Nanobody variants against the histone acetyltransferase HPA2 family

Target sequence: MEFRVAEYADFQSVAQLHAESWQTAYKGIMRQSYLDETVLEDKQLIWQTRLLNPPFSQHVLVAEEDGKLLGFICLFGNHNVDYGTIIDNLHVTPEAQRRGIAKQLIIQAVKWAEKFYPDNGVFLEVLADNANAIKFYEALGGNRELKQRMESPCGKYLDEYLYTWKRPAELSEGCNVLA

Starting nanobody sequence: EVQLVESGGGLVQPGGSLRLSCAASGFTFSGYSDYWVRQAPGKGLEWVATIRSASGSTYYVDSVKGRFTISRDNAKKSLYLQMNSLRAEDTAVYYCAREVSSSMRGIYGNMSFLFRGQGTLVTVSS

Co-folded model of the target and the binder:
Amino acid sequence: MEFRVAEYADFQSVAQLHAESWQTAYKGIMRQSYLDETVLEDKQLIWQTRLLNPPFSQHVLVAEEDGKLLGFICLFGNHNVDYGTIIDNLHVTPEAQRRGIAKQLIIQAVKWAEKFYPDNGVFLEVLADNANAIKFYEALGGNRELKQRMESPCGKYLDEYLYTWKRPAELSEGCNVLA
Amino acid sequence: EVQLVESGGGLVQPGGSLRLSCAASGFTFSGYSDYWVRQAPGKGLEWVATIRSASGSTYYVDSVKGRFTISRDNAKKSLYLQMNSLRAEDTAVYYCAREVSSSMRGIYGNMSFLFRGQGTLVTVSS
Repeated sequence: MEFRVAEYADFQSVAQLHAESWQTAYKGIMRQSYLDETVLEDKQLIWQTRLLNPPFSQHVLVAEEDGKLLGFICLFGNHNVDYGTIIDNLHVTPEAQRRGIAKQLIIQAVKWAEKFYPDNGVFLEVLADNANAIKFYEALGGNRELKQRMESPCGKYLDEYLYTWKRPAELSEGCNVLA
Repeated sequence: EVQLVESGGGLVQPGGSLRLSCAASGFTFSGYSDYWVRQAPGKGLEWVATIRSASGSTYYVDSVKGRFTISRDNAKKSLYLQMNSLRAEDTAVYYCAREVSSSMRGIYGNMSFLFRGQGTLVTVSS
């Protein structure tokens, strides 16, 4: 198991994993035609551009074993003046979910946030209908701050929750307690 | 109702210029990345240019550097692609795209989506 900073060459595998995660997690939540026909192309565009010339504030880690991508996490430091650093994405393969790789990705990413953004909070957004992600982040000690509505590219309006930790160390501690 | 509508495509000779426009409606925020992408006949989708809202930084695929310029007018809610020194290999349907993150209080990014328009055809032929 190896954790490393993503490089431009990773964009297709990261996009593939991201799209597959959405096709599973958002089945029944997003329009099926979007998940089947469009989401991969969208993620390929997003990740190609994000990994081309990333700013210092972007941090993307991949978990890899024997050349196979098992998961990734994306952060933007000091993304919001009130809530701090965002965890923009966290996705792992179904195989990796039973191995605690999502928690390990968070632990590694939080080291970066502690080093460069120690006085900022950490936050993320999760769809209100994503019960599994909600349970995961609440078990890590996340505090639900507010509910927001968003328009998705498939034409549906979706509700989401904002989850926060006051400092990166609180999220790191939550990962240790959950063990 | 989020909409992106491209215009400005057409037939142009090699070495010529075109300016593509993308009108955005139904968006309540600036602060997202905007893109131009293209699809040549029989080919997959190719990224062309990006403008990042936070920094205003622009990025281009190598094949168009020095010839194409992406720009944005926030007051008009419009995105532009100035294309100079056009070549036959630039023939494609051009799409604008906008990365959107929902937030009533700012940009959160965790659920960013990409919205695309219907495209405008650019043909470069003598």

The target belongs to the group of histone acetyltransferase HPA2 and related acetyltransferases. Its site includes a helix running from Glu41 to Arg50, a nonpolar patch around Trp22, Tyr26, Leu127 and Met150, and polar strand residues such as Asp88 and Glu125. The nanobody meets it with framework residues and its binding loops, chiefly CDR3.

All structures and outcomes here are computed, with each effect judged from a modelled interface and none measured in a laboratory. Residues are numbered sequentially along each chain, without an antibody numbering scheme. Every replacement is made in the nanobody, on the best design so far, called the current lead.

1. Problem: In CDR3, Met111 rests against target Trp22, Tyr26, Leu127 and Met150, and Phe113 against Trp22, Met30, Met150, Ser152 and Pro153. What do M111W and F113N do together? Solution: Predicted binding is weaker, so the starting design stays. The variant cannot be placed reliably. Crowding at 111 or lost nonpolar contact at 113 could be responsible.

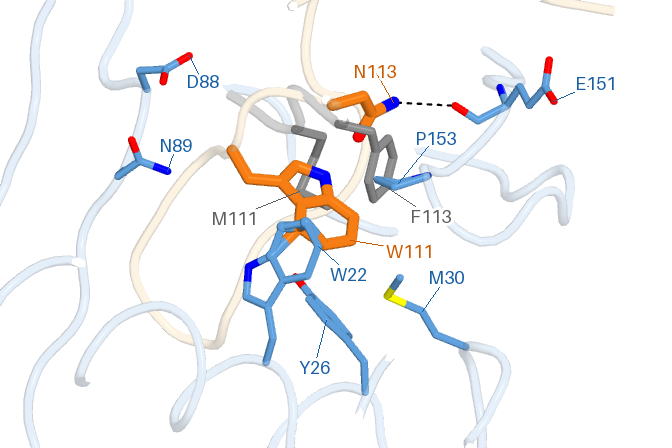
M111W and F113N near target Trp22, Tyr26 and Met30, with old side chains gray, new ones orange and target residues blue. In every panel, a dashed line is a polar contact in that particular model; a bond that most other predictions lack is treated as absent in the text.

2. Problem: Glu99 in CDR3 forms a salt bridge with target Arg50. What follows from shortening it with E99D? Solution: Predicted binding is much stronger, and this variant becomes the current lead. Asp99 keeps the bridge and adds contact with target Ile46. The nanobody shifts, bringing its Tyr32 against Arg50 and letting its Arg52 hydrogen-bond to the backbone of target Leu52. The shorter acid may allow a better fit along the helix.

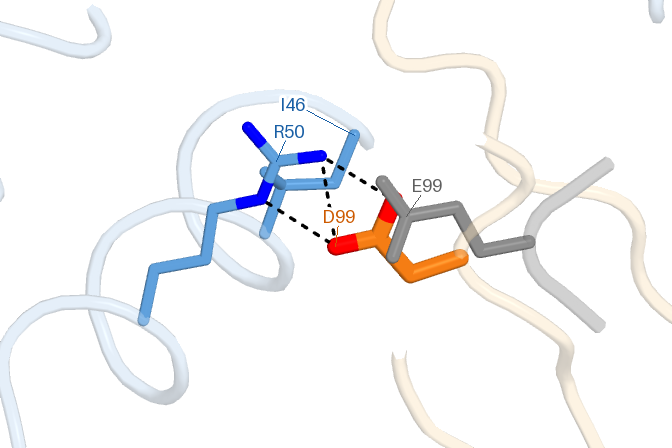
E99D beside target Ile46 and Arg50.

3. Problem: Tyr32 in CDR1 lies against target Arg50 and Phe76. Asn110 in CDR3 touches target Asp88 and makes hydrogen bonds with Ile87 and Glu125. How does Y32D with N110L fare? Solution: The pair is predicted to be very harmful and is dropped. No dependable pose emerges. Losing the aromatic ring, the polar amide or both may be the cause.

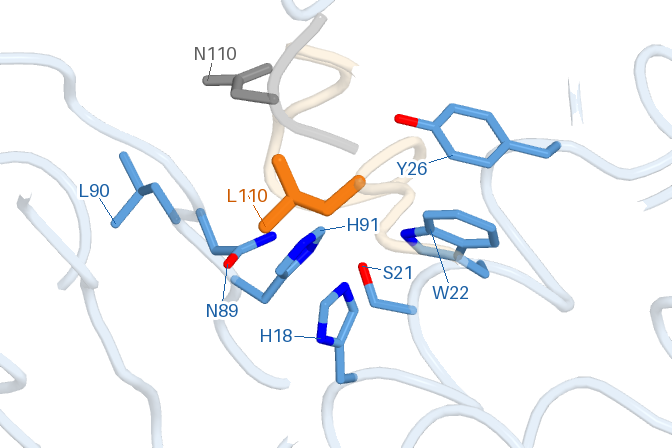
N110L near target His18, Trp22 and Asn89, with the variant laid onto the earlier design's pose.

4. Problem: Asp99 touches target Ile46 and pairs with Arg50. What is the effect of D99Y? Solution: Predicted binding is much weaker, and Asp99 stays. The new contacts are uncertain, but tyrosine removes the negative charge and adds bulk where a short acid seems to fit best.

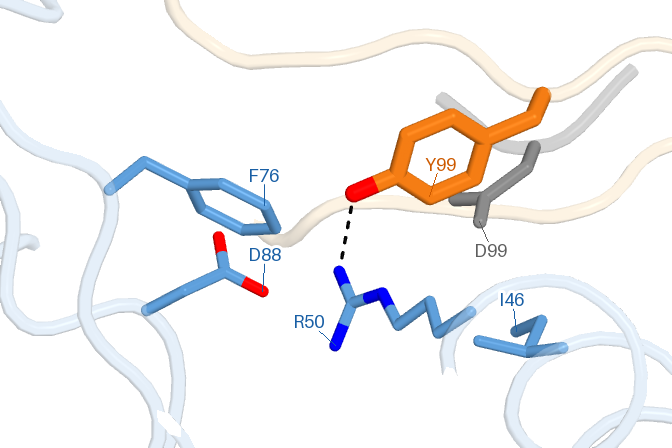
D99Y among target Ile46, Arg50, Phe76 and Asp88.

5. Problem: In CDR3, Arg105 has no consistent target partner, while Tyr108 leans on target Met150 and Glu151. What happens with R105S and Y108G? Solution: Predicted binding is stronger, and both replacements enter the current lead. Ser105 also lacks a partner, and Gly108 only grazes target Glu125. The contacts do not explain the gain, and neither replacement can be credited alone.

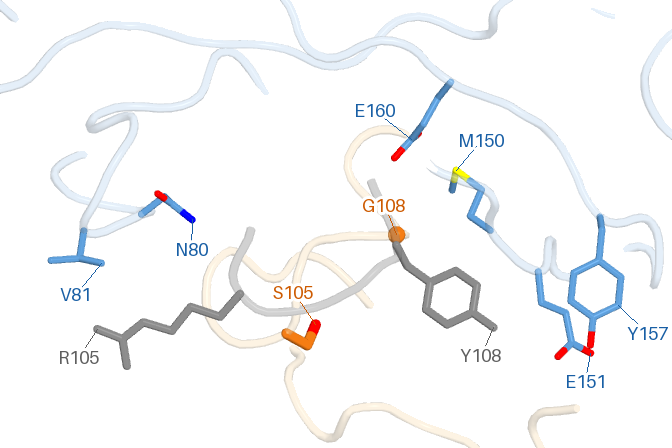
R105S and Y108G with target Met150, Glu151 and Tyr157.

6. Problem: Ser112 in CDR3 hydrogen-bonds to target Arg50, Asp88 and Asn89, and through its backbone to Lys43. How does S112V compare? Solution: This replacement is predicted to be very harmful, so serine remains. Val112 keeps the backbone bond and touches target His18, Ile46 and Arg50. It has no hydroxyl, however, and nonpolar contact probably cannot make up for the lost hydrogen bonds.

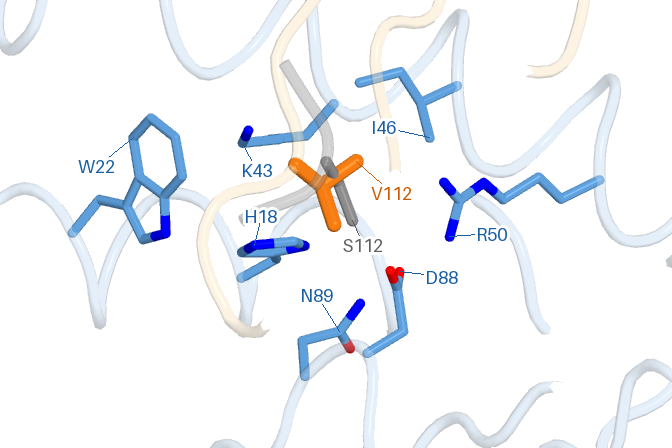
S112V among target His18, Arg50, Asp88 and Asn89.

7. Problem: In CDR3, Gly109 brushes target Asp88, and Asn110 rests on Glu125. What comes of G109F with N110K? Solution: Predicted binding is much weaker, and neither is kept. Phe109 spreads over target strand residues including Leu146, Met150 and Leu162, and Lys110 forms a salt bridge with Glu151. Meanwhile, nanobody Ser112 loses its bonds to target Lys43 and Asn89, suggesting that the new contacts pull the loop away from more valuable ones.

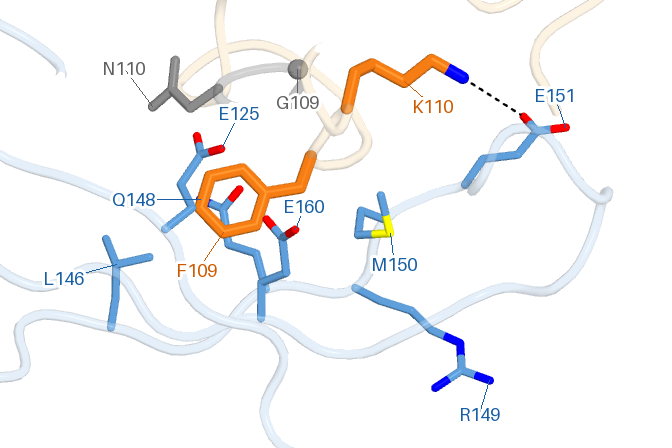
G109F and N110K near target Glu125, Met150 and Glu151, with the old binder laid onto the new pose.

8. Problem: Tyr32 contacts target Arg50, Pro55 and Phe76 and hydrogen-bonds to Gln58. Ser101 in CDR3 lightly touches target Arg50, Phe76, His79 and Asp88. What do Y32L and S101Q do? Solution: Together they are predicted to be harmful, and the current lead stands. Gln101 settles against Phe76 and His79, but Leu32 gives up Pro55 and Gln58, and nanobody Phe113 loses target Trp22 and Met30. These losses may outweigh what glutamine adds.

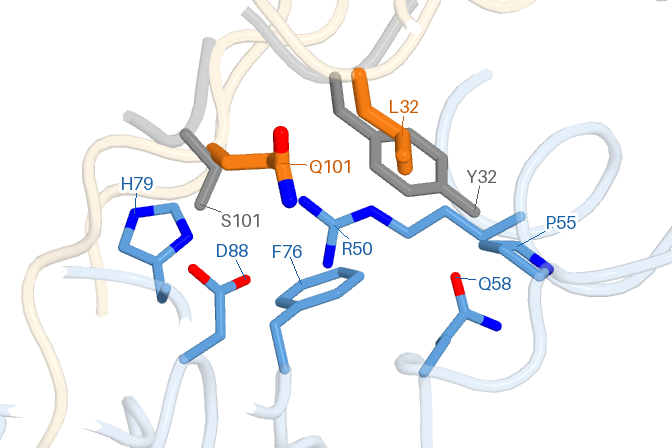
Y32L and S101Q with target Arg50, Gln58, Phe76 and His79.

9. Problem: Met111 still sits against target Trp22, Tyr26, Leu127 and Met150. What does M111W do alone? Solution: Predicted binding is much weaker, so methionine stays. Trp111 loses Tyr26, although it reaches target Met30 and Leu158 and hydrogen-bonds to Glu160. The large, rigid ring may fit this patch poorly despite its added contacts.

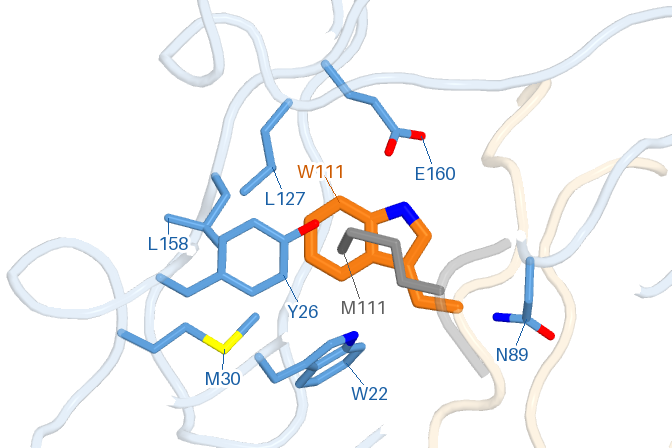
M111W among target Trp22, Tyr26, Leu127 and Glu160.

10. Problem: Tyr35 in CDR1 lies on target Leu45 and Thr49, with a hydrogen bond to the latter. How does Y35M fare? Solution: It is predicted to be helpful and joins the current lead. Met35 keeps only the packing against Thr49, while nanobody Arg52 gains a hydrogen bond to the backbone of target Asn53. A slimmer, flexible side chain may let neighbouring CDR2 settle better.

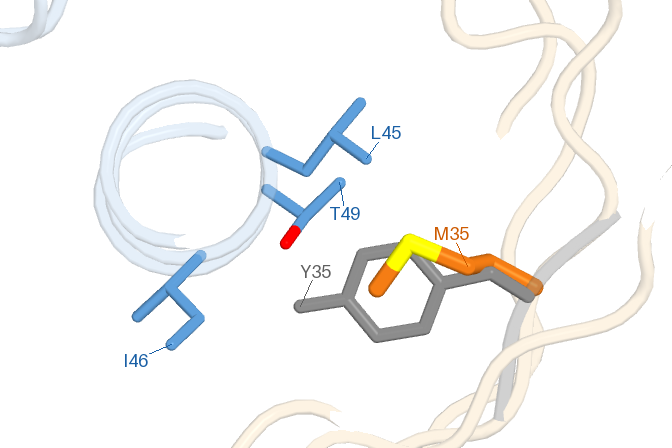
Y35M beside target Leu45, Ile46 and Thr49.

11. Problem: Tyr59 in CDR2 covers target Leu52 and Asn53, and Asp99 engages Ile46 and Arg50. What is the result of Y59N with D99E? Solution: Predicted binding is weaker, and the pair is set aside. Asn59 hydrogen-bonds to both of tyrosine's partners and Glu99 keeps the salt bridge, but nanobody Ser112 loses its bonds to target Asp88 and Asn89. Variant 2 points to the longer acid as a cause, though Y59N may contribute.

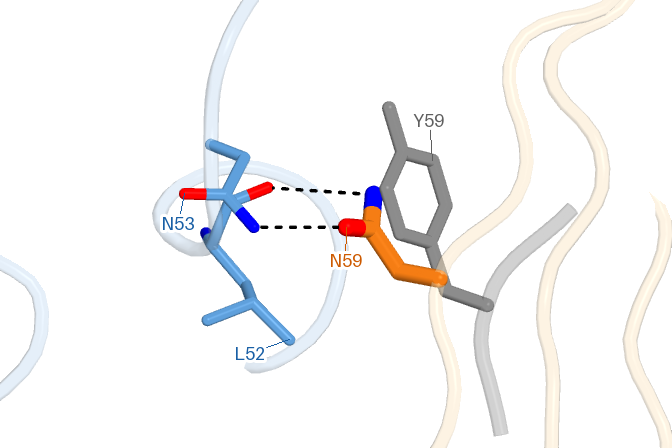
Y59N beside target Leu52 and Asn53.

12. Problem: The backbone of Ser105 now hydrogen-bonds to target Gln148. What does adding a charge with S105D do? Solution: Predicted binding is about the same, and the current lead is retained. Asp105 only skims Gln148, so that particular bond appears dispensable.

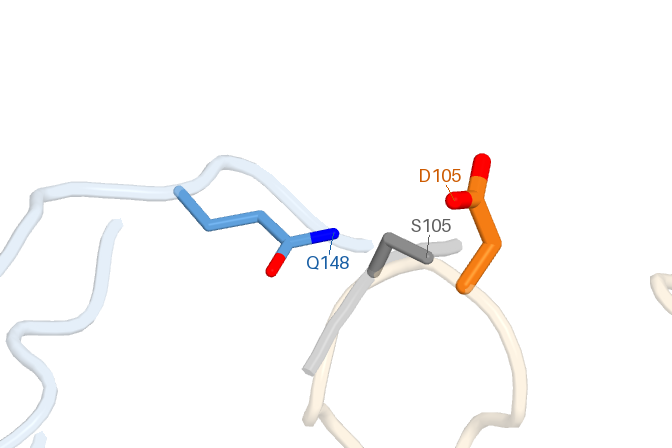
S105D beside target Gln148.

13. Problem: Met104 in CDR3 touches target Leu162 and bonds through its backbone to Gln148. How does M104F compare? Solution: The replacement is predicted to be harmless, but offers no clear gain and is not kept. Phe104 preserves the backbone bond and trades Leu162 for packing against target Glu125, Leu146 and Gln148, apparently to little effect.

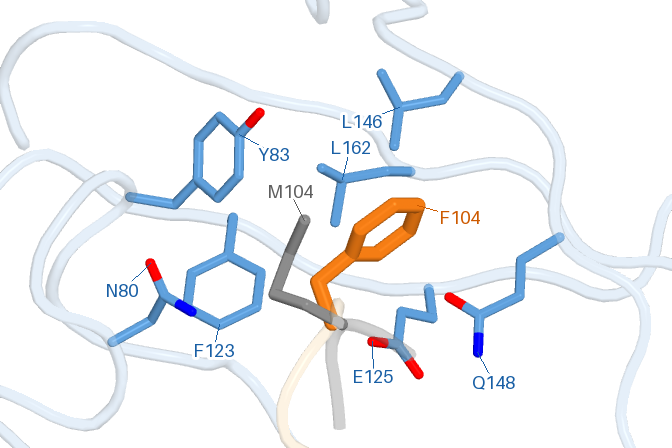
M104F near target Glu125, Leu146, Gln148 and Leu162.

14. Problem: In CDR3, Ser103 makes a backbone hydrogen bond to target Gln148, and Gly109 just reaches Glu125. What follows from S103G with G109R? Solution: Predicted binding hardly moves, leaving the current lead in place. Gly103 has no lasting contact, while Arg109 bonds through its backbone to Glu125 and touches target Met150. The loss and gain may cancel, or both may be minor.

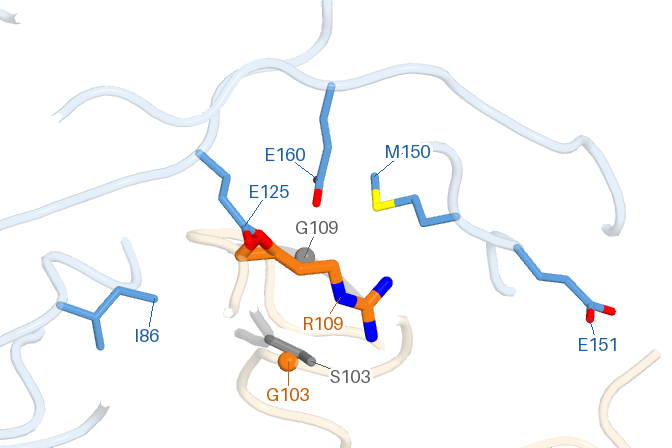
S103G and G109R with target Glu125, Met150 and Glu151.

15. Problem: Met104 retains its contacts with target Gln148 and Leu162. What happens with the more polar M104H? Solution: Predicted binding is essentially unchanged, and methionine stays. His104 makes no persistent contact with the target, which suggests that this position contributes little.

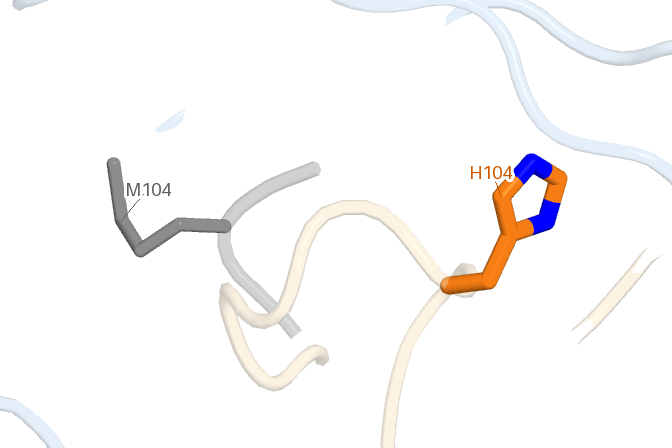
M104H, with the old binder laid onto the new pose and no target residue close enough to draw.

16. Problem: Met111 now nestles against target Trp22, Tyr26 and Leu127. What does the small, polar replacement M111S do? Solution: It is predicted to be harmless, though it does not displace the current lead. Ser111 leaves the nonpolar patch, touching target Asp88 and hydrogen-bonding to its backbone. That bond may compensate, or filling the patch from here may be unnecessary.

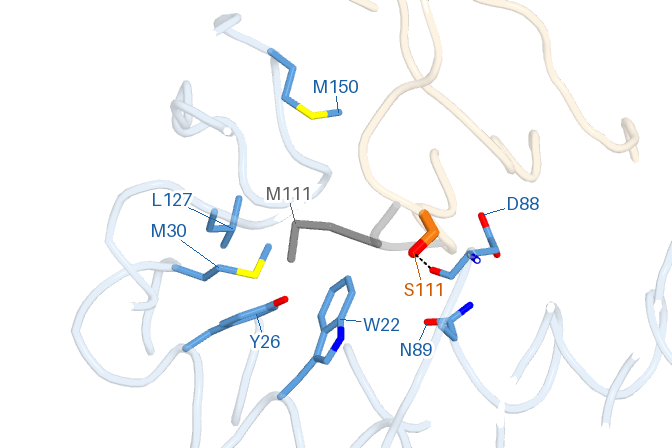
M111S among target Trp22, Tyr26, Asp88 and Leu127.

17. Problem: Met104 contacts target Gln148 and Leu162, and Met111 contacts Trp22, Tyr26 and Leu127. How do M104S and M111I fare together? Solution: Predicted binding stays about level, and neither is carried forward. Ser104 has no regular partner, while Ile111 keeps Trp22 and Leu127. This fits a tolerant position 104 and a position 111 that accepts small or medium side chains.

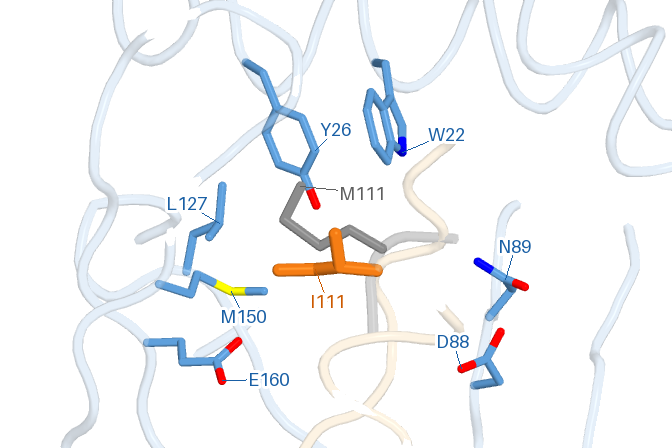
M111I near target Trp22, Tyr26 and Leu127.

The best design overall carries Y35M, E99D, R105S and Y108G. Its interface is modelled with confidence, and its predicted binding is much stronger than that of the starting nanobody.

Final sequence: EVQLVESGGGLVQPGGSLRLSCAASGFTFSGYSDMWVRQAPGKGLEWVATIRSASGSTYYVDSVKGRFTISRDNAKKSLYLQMNSLRAEDTAVYYCARDVSSSMSGIGGNMSFLFRGQGTLVTVSS

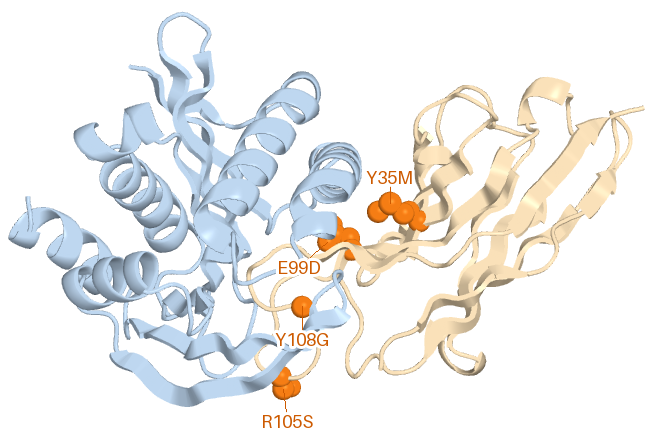
The whole final complex, with the target pale blue, the nanobody pale orange and side chains that differ from the start as orange spheres.

Against this target, the predictions most clearly favor small, polar side chains around target Arg50: aspartate at nanobody position 99 for the salt bridge, and serine at 112, whose hydroxyl also reaches target Asp88 and Asn89. They prefer methionine to tyrosine at 35. Ser105 with Gly108 is favored, as is keeping Tyr32, Asn110 and Phe113, although that evidence comes from paired replacements. Nanobody Leu114 packs along the target helix, and Arg116 pairs with its Glu41 and Asp42, but neither is varied here.

Nanobody positions 104 and 105 appear tolerant, and 111 accepts methionine, isoleucine or serine. The predictions argue against tryptophan at 111, glutamate or tyrosine at 99, valine at 112, and combinations that add contacts while disturbing the hydrogen bonds of Ser112.